# Reading side-chain changes in a kinase minibinder

The target was 2-phosphoglycerate kinase from Frankiaceae, possibly a single domain of it.

Target sequence: MATPETTIHIVYGIPCVGKSTGAVAFAHHRAIRTVVQTDYLREVQRAYVDLERVPVLAKVTHTAWELYGSPTQHNIVTGFADHAAAIAPAIGQVVRKLVLDGFDAVVEGAHFHSPIIAALRDENRTAHIRATLLIVRTAEELRKRVAQKGRDRADGNPLKEWQDNIPFMLTIQDYLIADARGKDIEVSTADEWRRSWNPTDVPSST

Starting minibinder sequence: MLSEEDLRDTVDMAVSLMRSSDDPEERAMYLSRGAESMIEFGGRSLDEALALIRKYAPPDDPVLEEALDIVREYAEEQ

Predicted structure:
């Protein structure tokens, strides 16, 4: 009987696409005990890294462009990529540990794109690294998700700040969709993804 | 590179956000970002991007001229 290989499920995308809720539901459905949120890896990293030396780490994915000037598409994507690259070493250490210990896991967060996923695959050749990019396809769904996030206030950001950041988040999403093509990354909405692993779940129209 | 379907979704989102905004500057920003994404991530020409702006901004809407200027400036920087 063959020994099962470790599978690491990467679930990523811009804020408010349903990554955290989807990741928890998926882990429960697959009896996976470990869910890693890269936001918390960033918080631990901020405690030990000199933010004067790595100022991009003090930003978030959709505000890192501020270090470069105006919010052009180039600055938004470059800021995102530099912010993600600053967090990638922490992600790499956690994924390597999970693979060495033989634990299936879900790793979710905004701090991925194809170069980071490729590096994880190269560094962990004994594991299956499965990547899913979650997106929103309509303005109505994005506005709904942003409004819900603001009402929860769990991240400490007011609703207005989230609404002001929608253009930057959408620029990053366009980049991520283009970036994912041909890279063995599944692209779907949160609802489409849930149906793909839970076919008895019927979407609500409320 | 965005697929045809993904590009259509990107454009539709940009237009929908533009239509729901009361601020002319925001409307021009959303429309011009959709057009810029056609070039940057969709492989489309400047002429195709400008055609998008003319299609969705009425000729007498101040959004039209501002969005055209933004996209022309973006293309000059490429």
């Amino acid at each position: 009987m063959a020994t099962p290989e470790t599978t690491i499920h990467i679930v990523y995308g811009i804020p408010c696409v349903g990554k955290s809720t989807g990741a928890v539901a998926f882990a429960h459905h697959r009896a996976i005990r470990t869910v890693v949120q890269t936001d918390y890896l960033r918080e631990v990293q901020r405690a030990y890294v000199d933010l004067e030396r790595v100022p991009v780490l003090a930003k978030v994915t959709h505000t890192a462009w501020e270090l470069y000037g105006s919010p052009t598409q180039h600055n938004i994507v470059t800021g995102f990529a530099d912010h993600a690259a600053a967090i990638a070493p922490a992600i790499g250490q956690v994924v390597r540990k999970l693979v060495l210990d033989g634990f299936d896991a879900v790793v979710e967060g905004a701090h991925f794109h194809s170069p980071i996923i490729a590096a994880l695959r190269d560094e962990n050749r004994t594991a299956h690294i499965r990547a899913t990019l979650l997106i929103v396809r309509t303005a109505e769904e994005l506005r709904k998700r942003v409004a819900q996030k603001g009402r929860d206030r769990a991240d400490g950001n007011p609703l207005k700040e989230w609404q002001d950041n929608i253009p930057f988040m959408l620029t990053i999403q366009d980049y991520l969709i283009a970036d994912a093509r041909g890279k063995d990354i599944e692209v779907s909405t949160a609802d489409e993804w849930r149906r793909s692993w839970n076919p008895t779940d019927v979407p609500s129209s409320t | 590179m965005l697929s045809e379907e993904d590009l259509r979704d990107t454009v539709d989102m940009a237009v929908s956000l533009m239509r729901s905004s009361d601020d002319p500057e925001e409307r021009a920003m959303y429309l011009s970002r959709g057009a810029e994404s056609m070039i940057e991530f969709g492989g489309r020409s400047l002429d195709e991007a400008l055609a998008l702006i003319r299609k969705y901004a009425p000729p007498d809407d101040p959004v039209l001229e501002e969005a055209l200027d933004i996209v022309r400036e973006y293309a000059e920087e490429q």

Every structure and outcome here came from computer prediction, and none from laboratory measurement.

## Step 1: Ser3 to Glu, Thr10 to Asn

My read on Ser3 to Glu with Thr10 to Asn was a large predicted loss in affinity. Ser3, in the binder's opening loop, had only grazed the target's Arg181, whereas Thr10, in helix 1, had hydrogen-bonded to the target's Asp174 and packed against it. The variant had no reliable pose. Asn lacks threonine's branching and methyl group, which may have mattered, but the two mutations could not be separated.

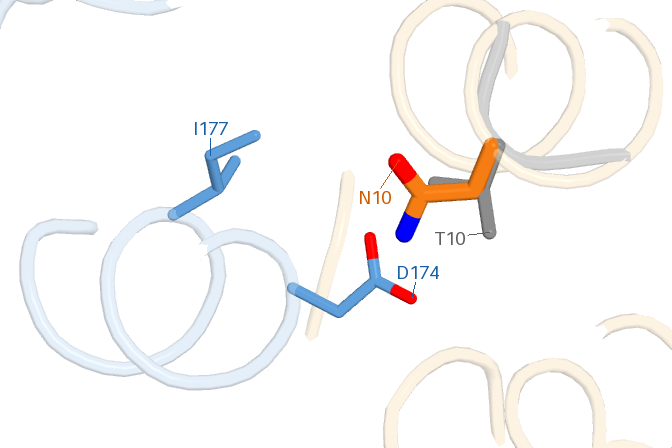
Thr10 to Asn overlaid on the earlier pose, with the old side chain gray, the new one orange, and target Asp174 and Ile177 blue. Only one of the repeated predictions is pictured each time, with dashes for its possible hydrogen bonds; only those that persist from model to model count as bonds in the text.

## Step 2: Met29 to Arg, Ser37 to Ala

The model suggested that Met29 to Arg with Ser37 to Ala left affinity far lower. In helix 2, Met29 had rested on the target's Pro167, and Ser37 had hydrogen-bonded to its Gln73 and Asp174. No convincing complex emerged. Either putting a charge beside proline's nonpolar ring or removing the hydroxyl could have been responsible.

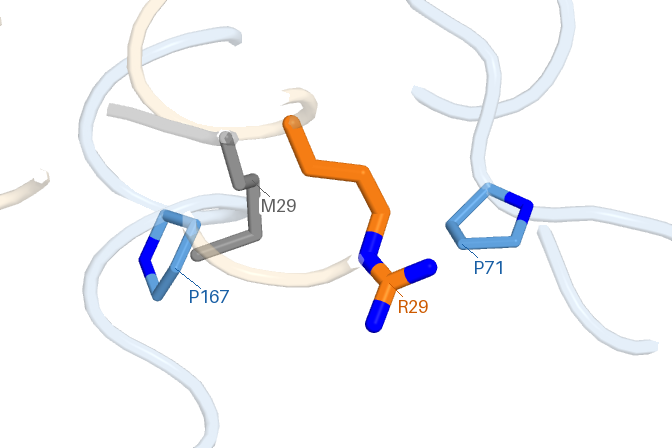
Met29 to Arg near target Pro71 and Pro167, overlaid on the earlier pose.

## Step 3: Thr10 to Asp

Thr10 to Asp was predicted to make the design bind much worse. Threonine's hydrogen bond and packing with the target's Asp174 gave way to an uncertain pose. Charge repulsion was plausible, but together with Asn in step 1, the result hinted that threonine's shape also counted.

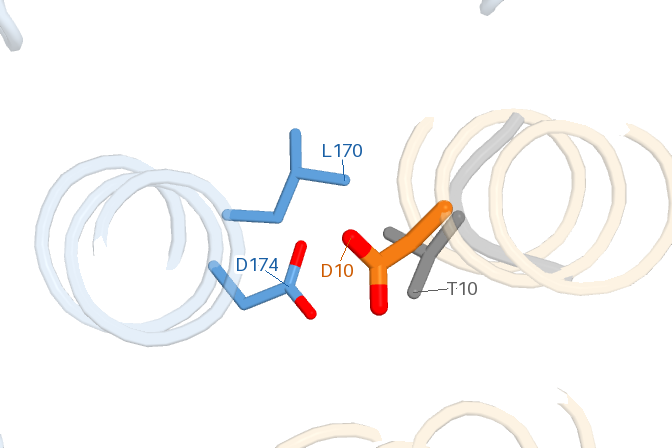
Thr10 to Asp near target Leu170 and Asp174, overlaid on the earlier pose.

## Step 4: Phe41 to Ile

I read Phe41 to Ile as a steep drop in predicted affinity. The ring, on helix 2, had lain against the target's helical residues Asp174, Tyr175 and Ala178, and without it the binder could not be placed with confidence. Shorter, branched Ile probably could not cover the same surface.

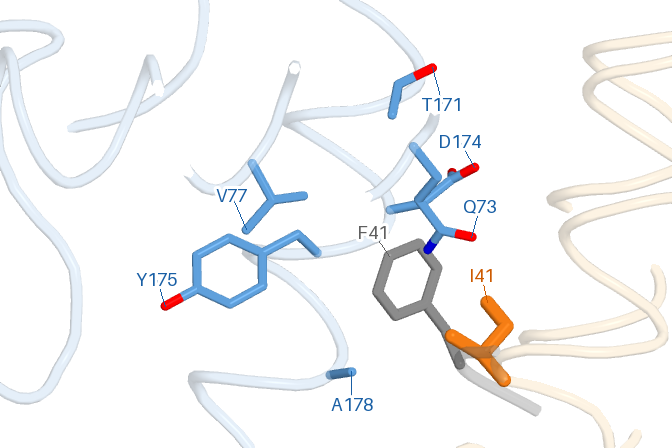
Phe41 to Ile near target Asp174, Tyr175 and Ala178.

## Step 5: Ser16 to Asp

The model suggested that Ser16 to Asp raised affinity, and this variant became the running best. Both side chains, on helix 1, only brushed the target's Ala139 and Arg143, so the contacts did not explain the gain. Attraction between the new carboxylate and Arg143 was a reasonable guess.

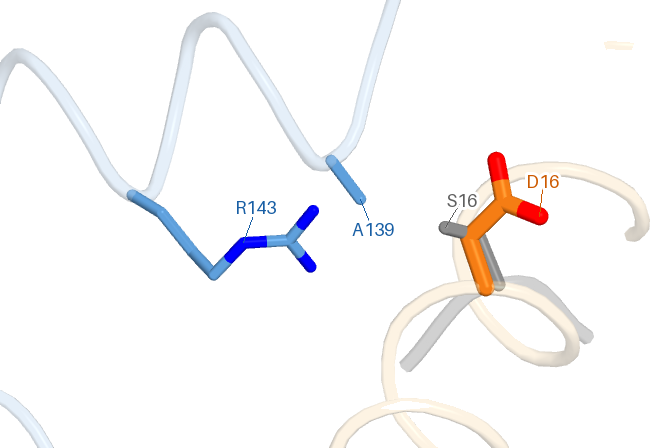
Ser16 to Asp near target Ala139 and Arg143.

## Step 6: Glu36 to Asn, Ser37 to His

Glu36 to Asn with Ser37 to His made predicted binding much weaker than in the running best. Glu36, on helix 2, had hardly reached the target's Gln73, while Ser37 had hydrogen-bonded to its Asp174. The variant found no dependable pose. Histidine can form hydrogen bonds but may have been too bulky, although Asn36 could also have contributed.

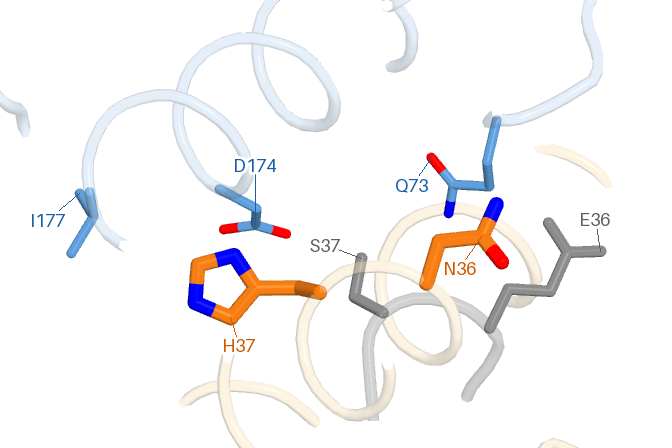
Ser37 to His and Glu36 to Asn near target Gln73 and Asp174, overlaid on the earlier pose.

## Step 7: Met1 to Val, Met13 to Tyr

My reading of Met1 to Val with Met13 to Tyr was a large loss in computed affinity. The backbone of Met1 had hydrogen-bonded to the target's Arg181, and Val1 held no lasting contact. Met13, in helix 1, had nestled among the target's Val136, Arg137, Thr138, Ala139 and Leu170. The binder now sat differently, with Tyr13 packing against and hydrogen-bonding to the target's Gln73. Perhaps a rigid ring could not fit where flexible methionine had, though this mutation was not tested alone.

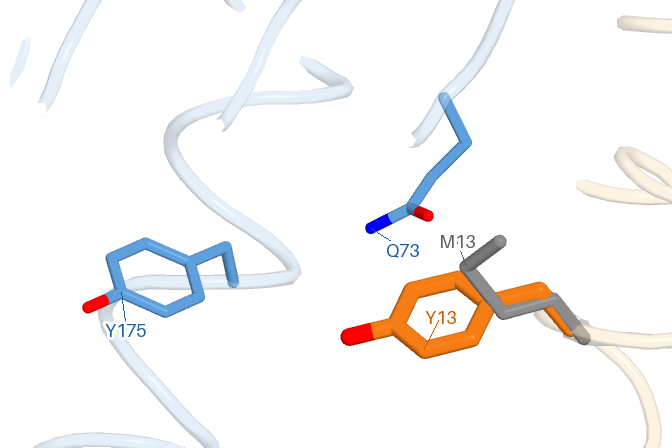
Met13 to Tyr near target Gln73 and Tyr175, with the earlier binder overlaid on the variant's pose.

## Step 8: Glu36 to Ala, Ser37 to Leu

According to the model, Glu36 to Ala with Ser37 to Leu left affinity far lower. Glu36 had offered only a faint contact with the target's Gln73, but Leu37 could not reproduce serine's hydrogen bond to Asp174. A nonpolar group crowding that carboxylate might explain why no trustworthy pose appeared.

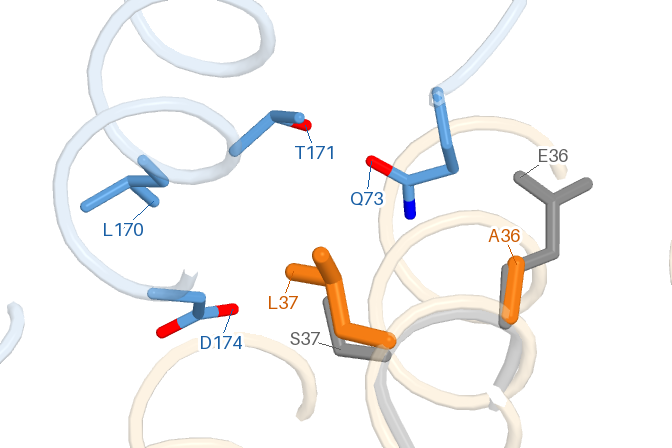
Ser37 to Leu and Glu36 to Ala near target Gln73 and Asp174, overlaid on the earlier pose.

## Step 9: Asp16 to Lys, Arg33 to Ser

Asp16 to Lys with Arg33 to Ser was expected to make the design bind far worse. Asp16 had lain near the target's Arg143, and Arg33, on helix 2, had hydrogen-bonded to the backbone of its Pro71 and packed on Pro167. The new pose was unresolved. Lys may have repelled Arg143, Ser may have been too short, or both.

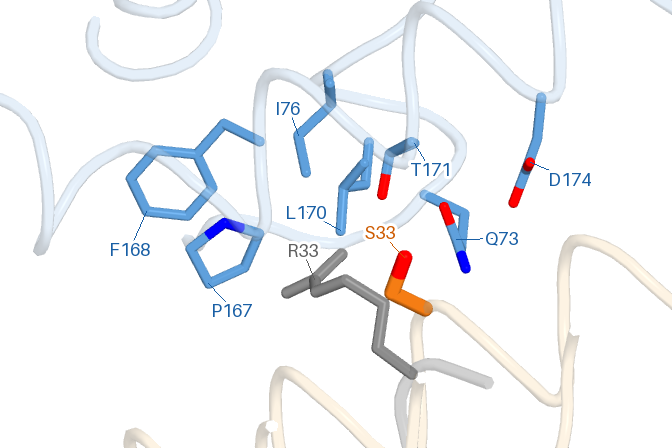
Arg33 to Ser near target Pro167, Leu170 and Asp174, overlaid on the earlier pose.

## Step 10: Glu36 to Ser, Phe41 to Tyr

I took Glu36 to Ser with Phe41 to Tyr as a major loss in predicted affinity. Glu36 had been marginal at the target's Gln73, whereas Phe41 had packed on its Asp174 and Tyr175. With no credible pose, neither mutation could be singled out, though the ring had more contact at stake.

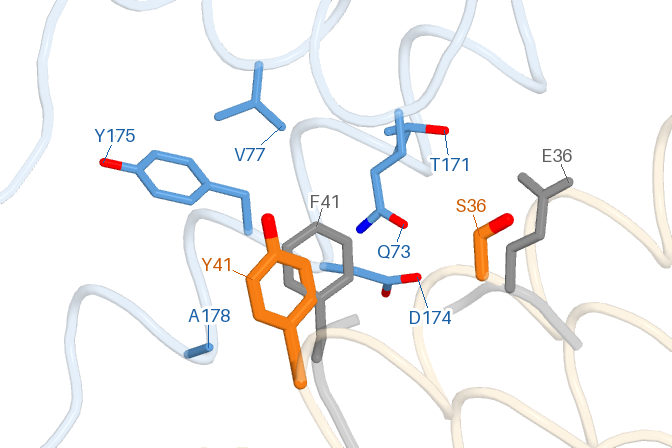
Phe41 to Tyr and Glu36 to Ser near target Gln73, Asp174 and Tyr175.

## Step 11: Ser37 to Trp, Glu77 to Arg

The model indicated that Ser37 to Trp with Glu77 to Arg lowered affinity sharply. Glu77, in the binder's helix 4, had only skimmed the target's Thr72. Trp37 put the largest side chain where a small hydroxyl had bonded to the target's Asp174, so crowding seemed the likelier reason that no clear pose formed.

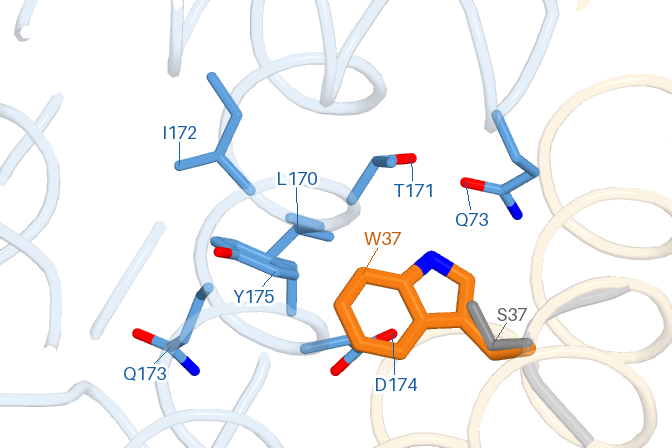
Ser37 to Trp near target Gln73, Thr171 and Asp174, overlaid on the earlier pose.

## Step 12: Phe41 to Tyr

Phe41 to Tyr alone made modelled binding much worse. The ring still packed on the target's Asp174 and Tyr175, and it added contact with Ala178 and a hydrogen bond to Gln73. Meanwhile, the binder's Arg33 lost its packing on the target's Pro167. These changes did not readily explain so large a drop, but they showed that an extra hydrogen bond need not improve a design.

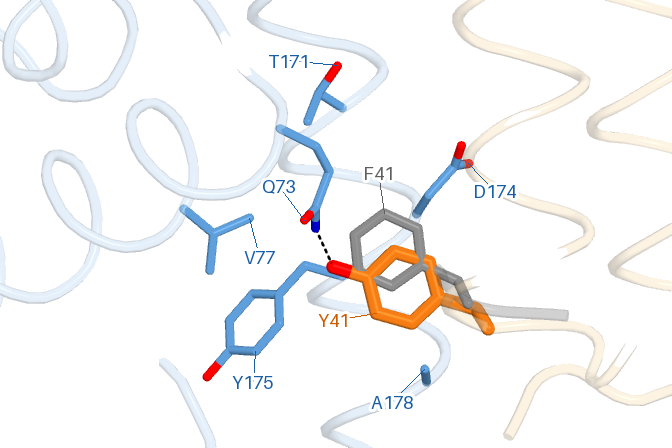
Phe41 to Tyr near target Gln73, Asp174, Tyr175 and Ala178.

## Step 13: Ser37 to Val, Phe41 to Tyr

My read on Ser37 to Val with Phe41 to Tyr was a heavy predicted loss in affinity. Both original residues had contacted the target's Asp174, and the variant had no secure pose. Val removed a hydrogen-bonding hydroxyl, but Tyr41 had been damaging by itself, so valine's share was unclear.

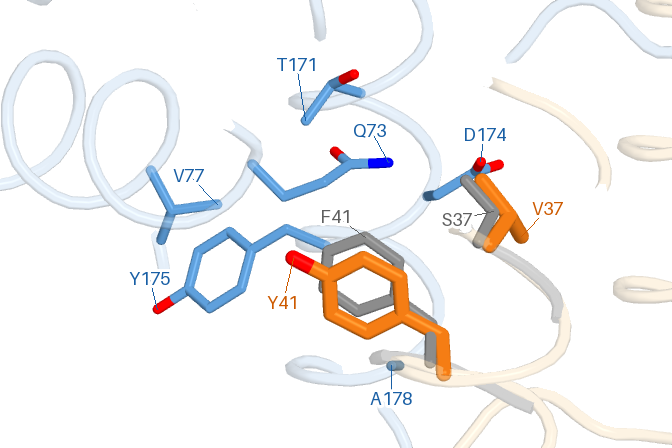
Phe41 to Tyr and Ser37 to Val near target Gln73, Asp174 and Tyr175, overlaid on the earlier pose.

## Step 14: Glu26 to Tyr, Arg33 to Gln

The model suggested that Glu26 to Tyr with Arg33 to Gln left affinity higher, and both entered the running best. Glu26, on helix 2, had placed a negative charge near the target's Asp164. Tyr26 instead hydrogen-bonded to Asp164 and packed against it and Gln163.

Gln33 gave up arginine's bond to the target's Pro71 backbone, kept the packing on Pro167, reached Leu170 and hydrogen-bonded to Asp174. The binder's Ser37 also gained packing on Asp174. Relieved repulsion and the new contacts were both plausible causes, and neither mutation was isolated.

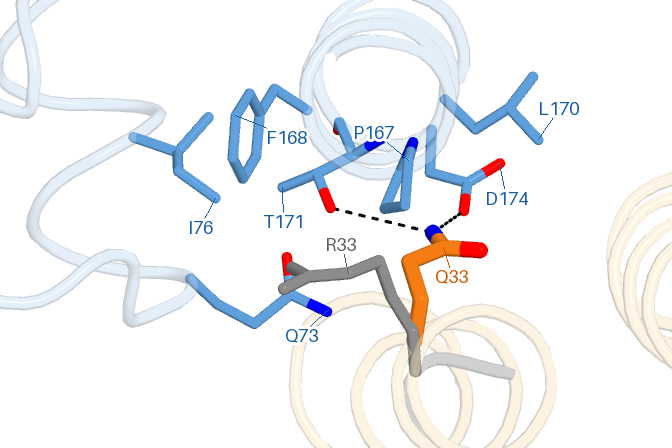
Arg33 to Gln near target Pro167, Leu170 and Asp174.

## Step 15: Leu17 to Tyr, Glu36 to Leu

Leu17 to Tyr with Glu36 to Leu was predicted to make the design bind better, and both were kept. On helix 1, Leu17 had packed only on the target's Ala139, while Tyr17 also reached Leu142, Arg143, Ile166 and Leu170. Leu36 merely grazed the target's Gln73, where Glu36 had packed in the running best.

Elsewhere, the binder's Met13 gained contact with Leu142, and its Gln33 left Pro167. Tyr26 moved its hydrogen bond to the Asp164 backbone and traded Gln163 for Pro167. The larger ring at position 17 probably filled a mostly nonpolar patch, though the gain belonged to the pair.

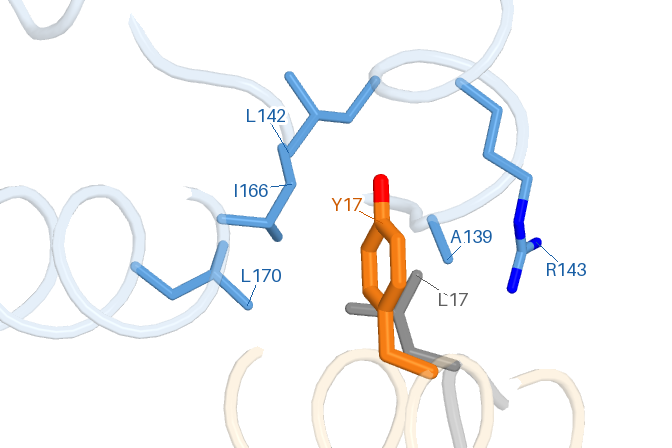
Leu17 to Tyr near target Ala139, Leu142, Arg143, Ile166 and Leu170.

## The resulting design

The best design came from step 15 and carried Ser16 to Asp, Leu17 to Tyr, Glu26 to Tyr, Arg33 to Gln and Glu36 to Leu. It was predicted to be far better than the start, with a confidently modelled interface.

Final sequence: MLSEEDLRDTVDMAVDYMRSSDDPEYRAMYLSQGALSMIEFGGRSLDEALALIRKYAPPDDPVLEEALDIVREYAEEQ

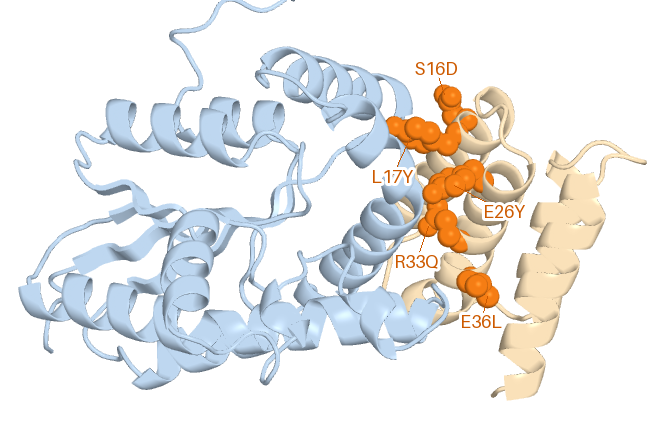
The whole final complex, with the target pale blue, the binder pale orange, and side chains that differ from the start as orange spheres.

## What this target wants

On binder helix 1, the predictions favored flexible Met13 and aromatic Tyr17 against the target's Ala139, Leu142 and Leu170. Acidic residues met the target's arginines: in the final model, Asp9 formed a salt bridge with Arg137 and Asp16 with Arg143. On helix 2, Tyr26, Met29 and Tyr30 covered the target's Pro167, while Phe41 lay against Tyr175 and Ala178.

The target's Asp174 appeared to want small hydroxyl partners, the binder's Thr10 and Ser37. Every replacement of Ser37 fared badly, though always alongside another mutation. Positions 33 and 36 accepted Gln and Leu, and neither was a main contact in the end.

The predictions argued most directly against Asp at binder position 10 and Ile or Tyr at 41. More tentatively, they disfavored a ring at 13, positive charge at 16 or 29, negative charge at 26, and added bulk or a lost hydroxyl at 37.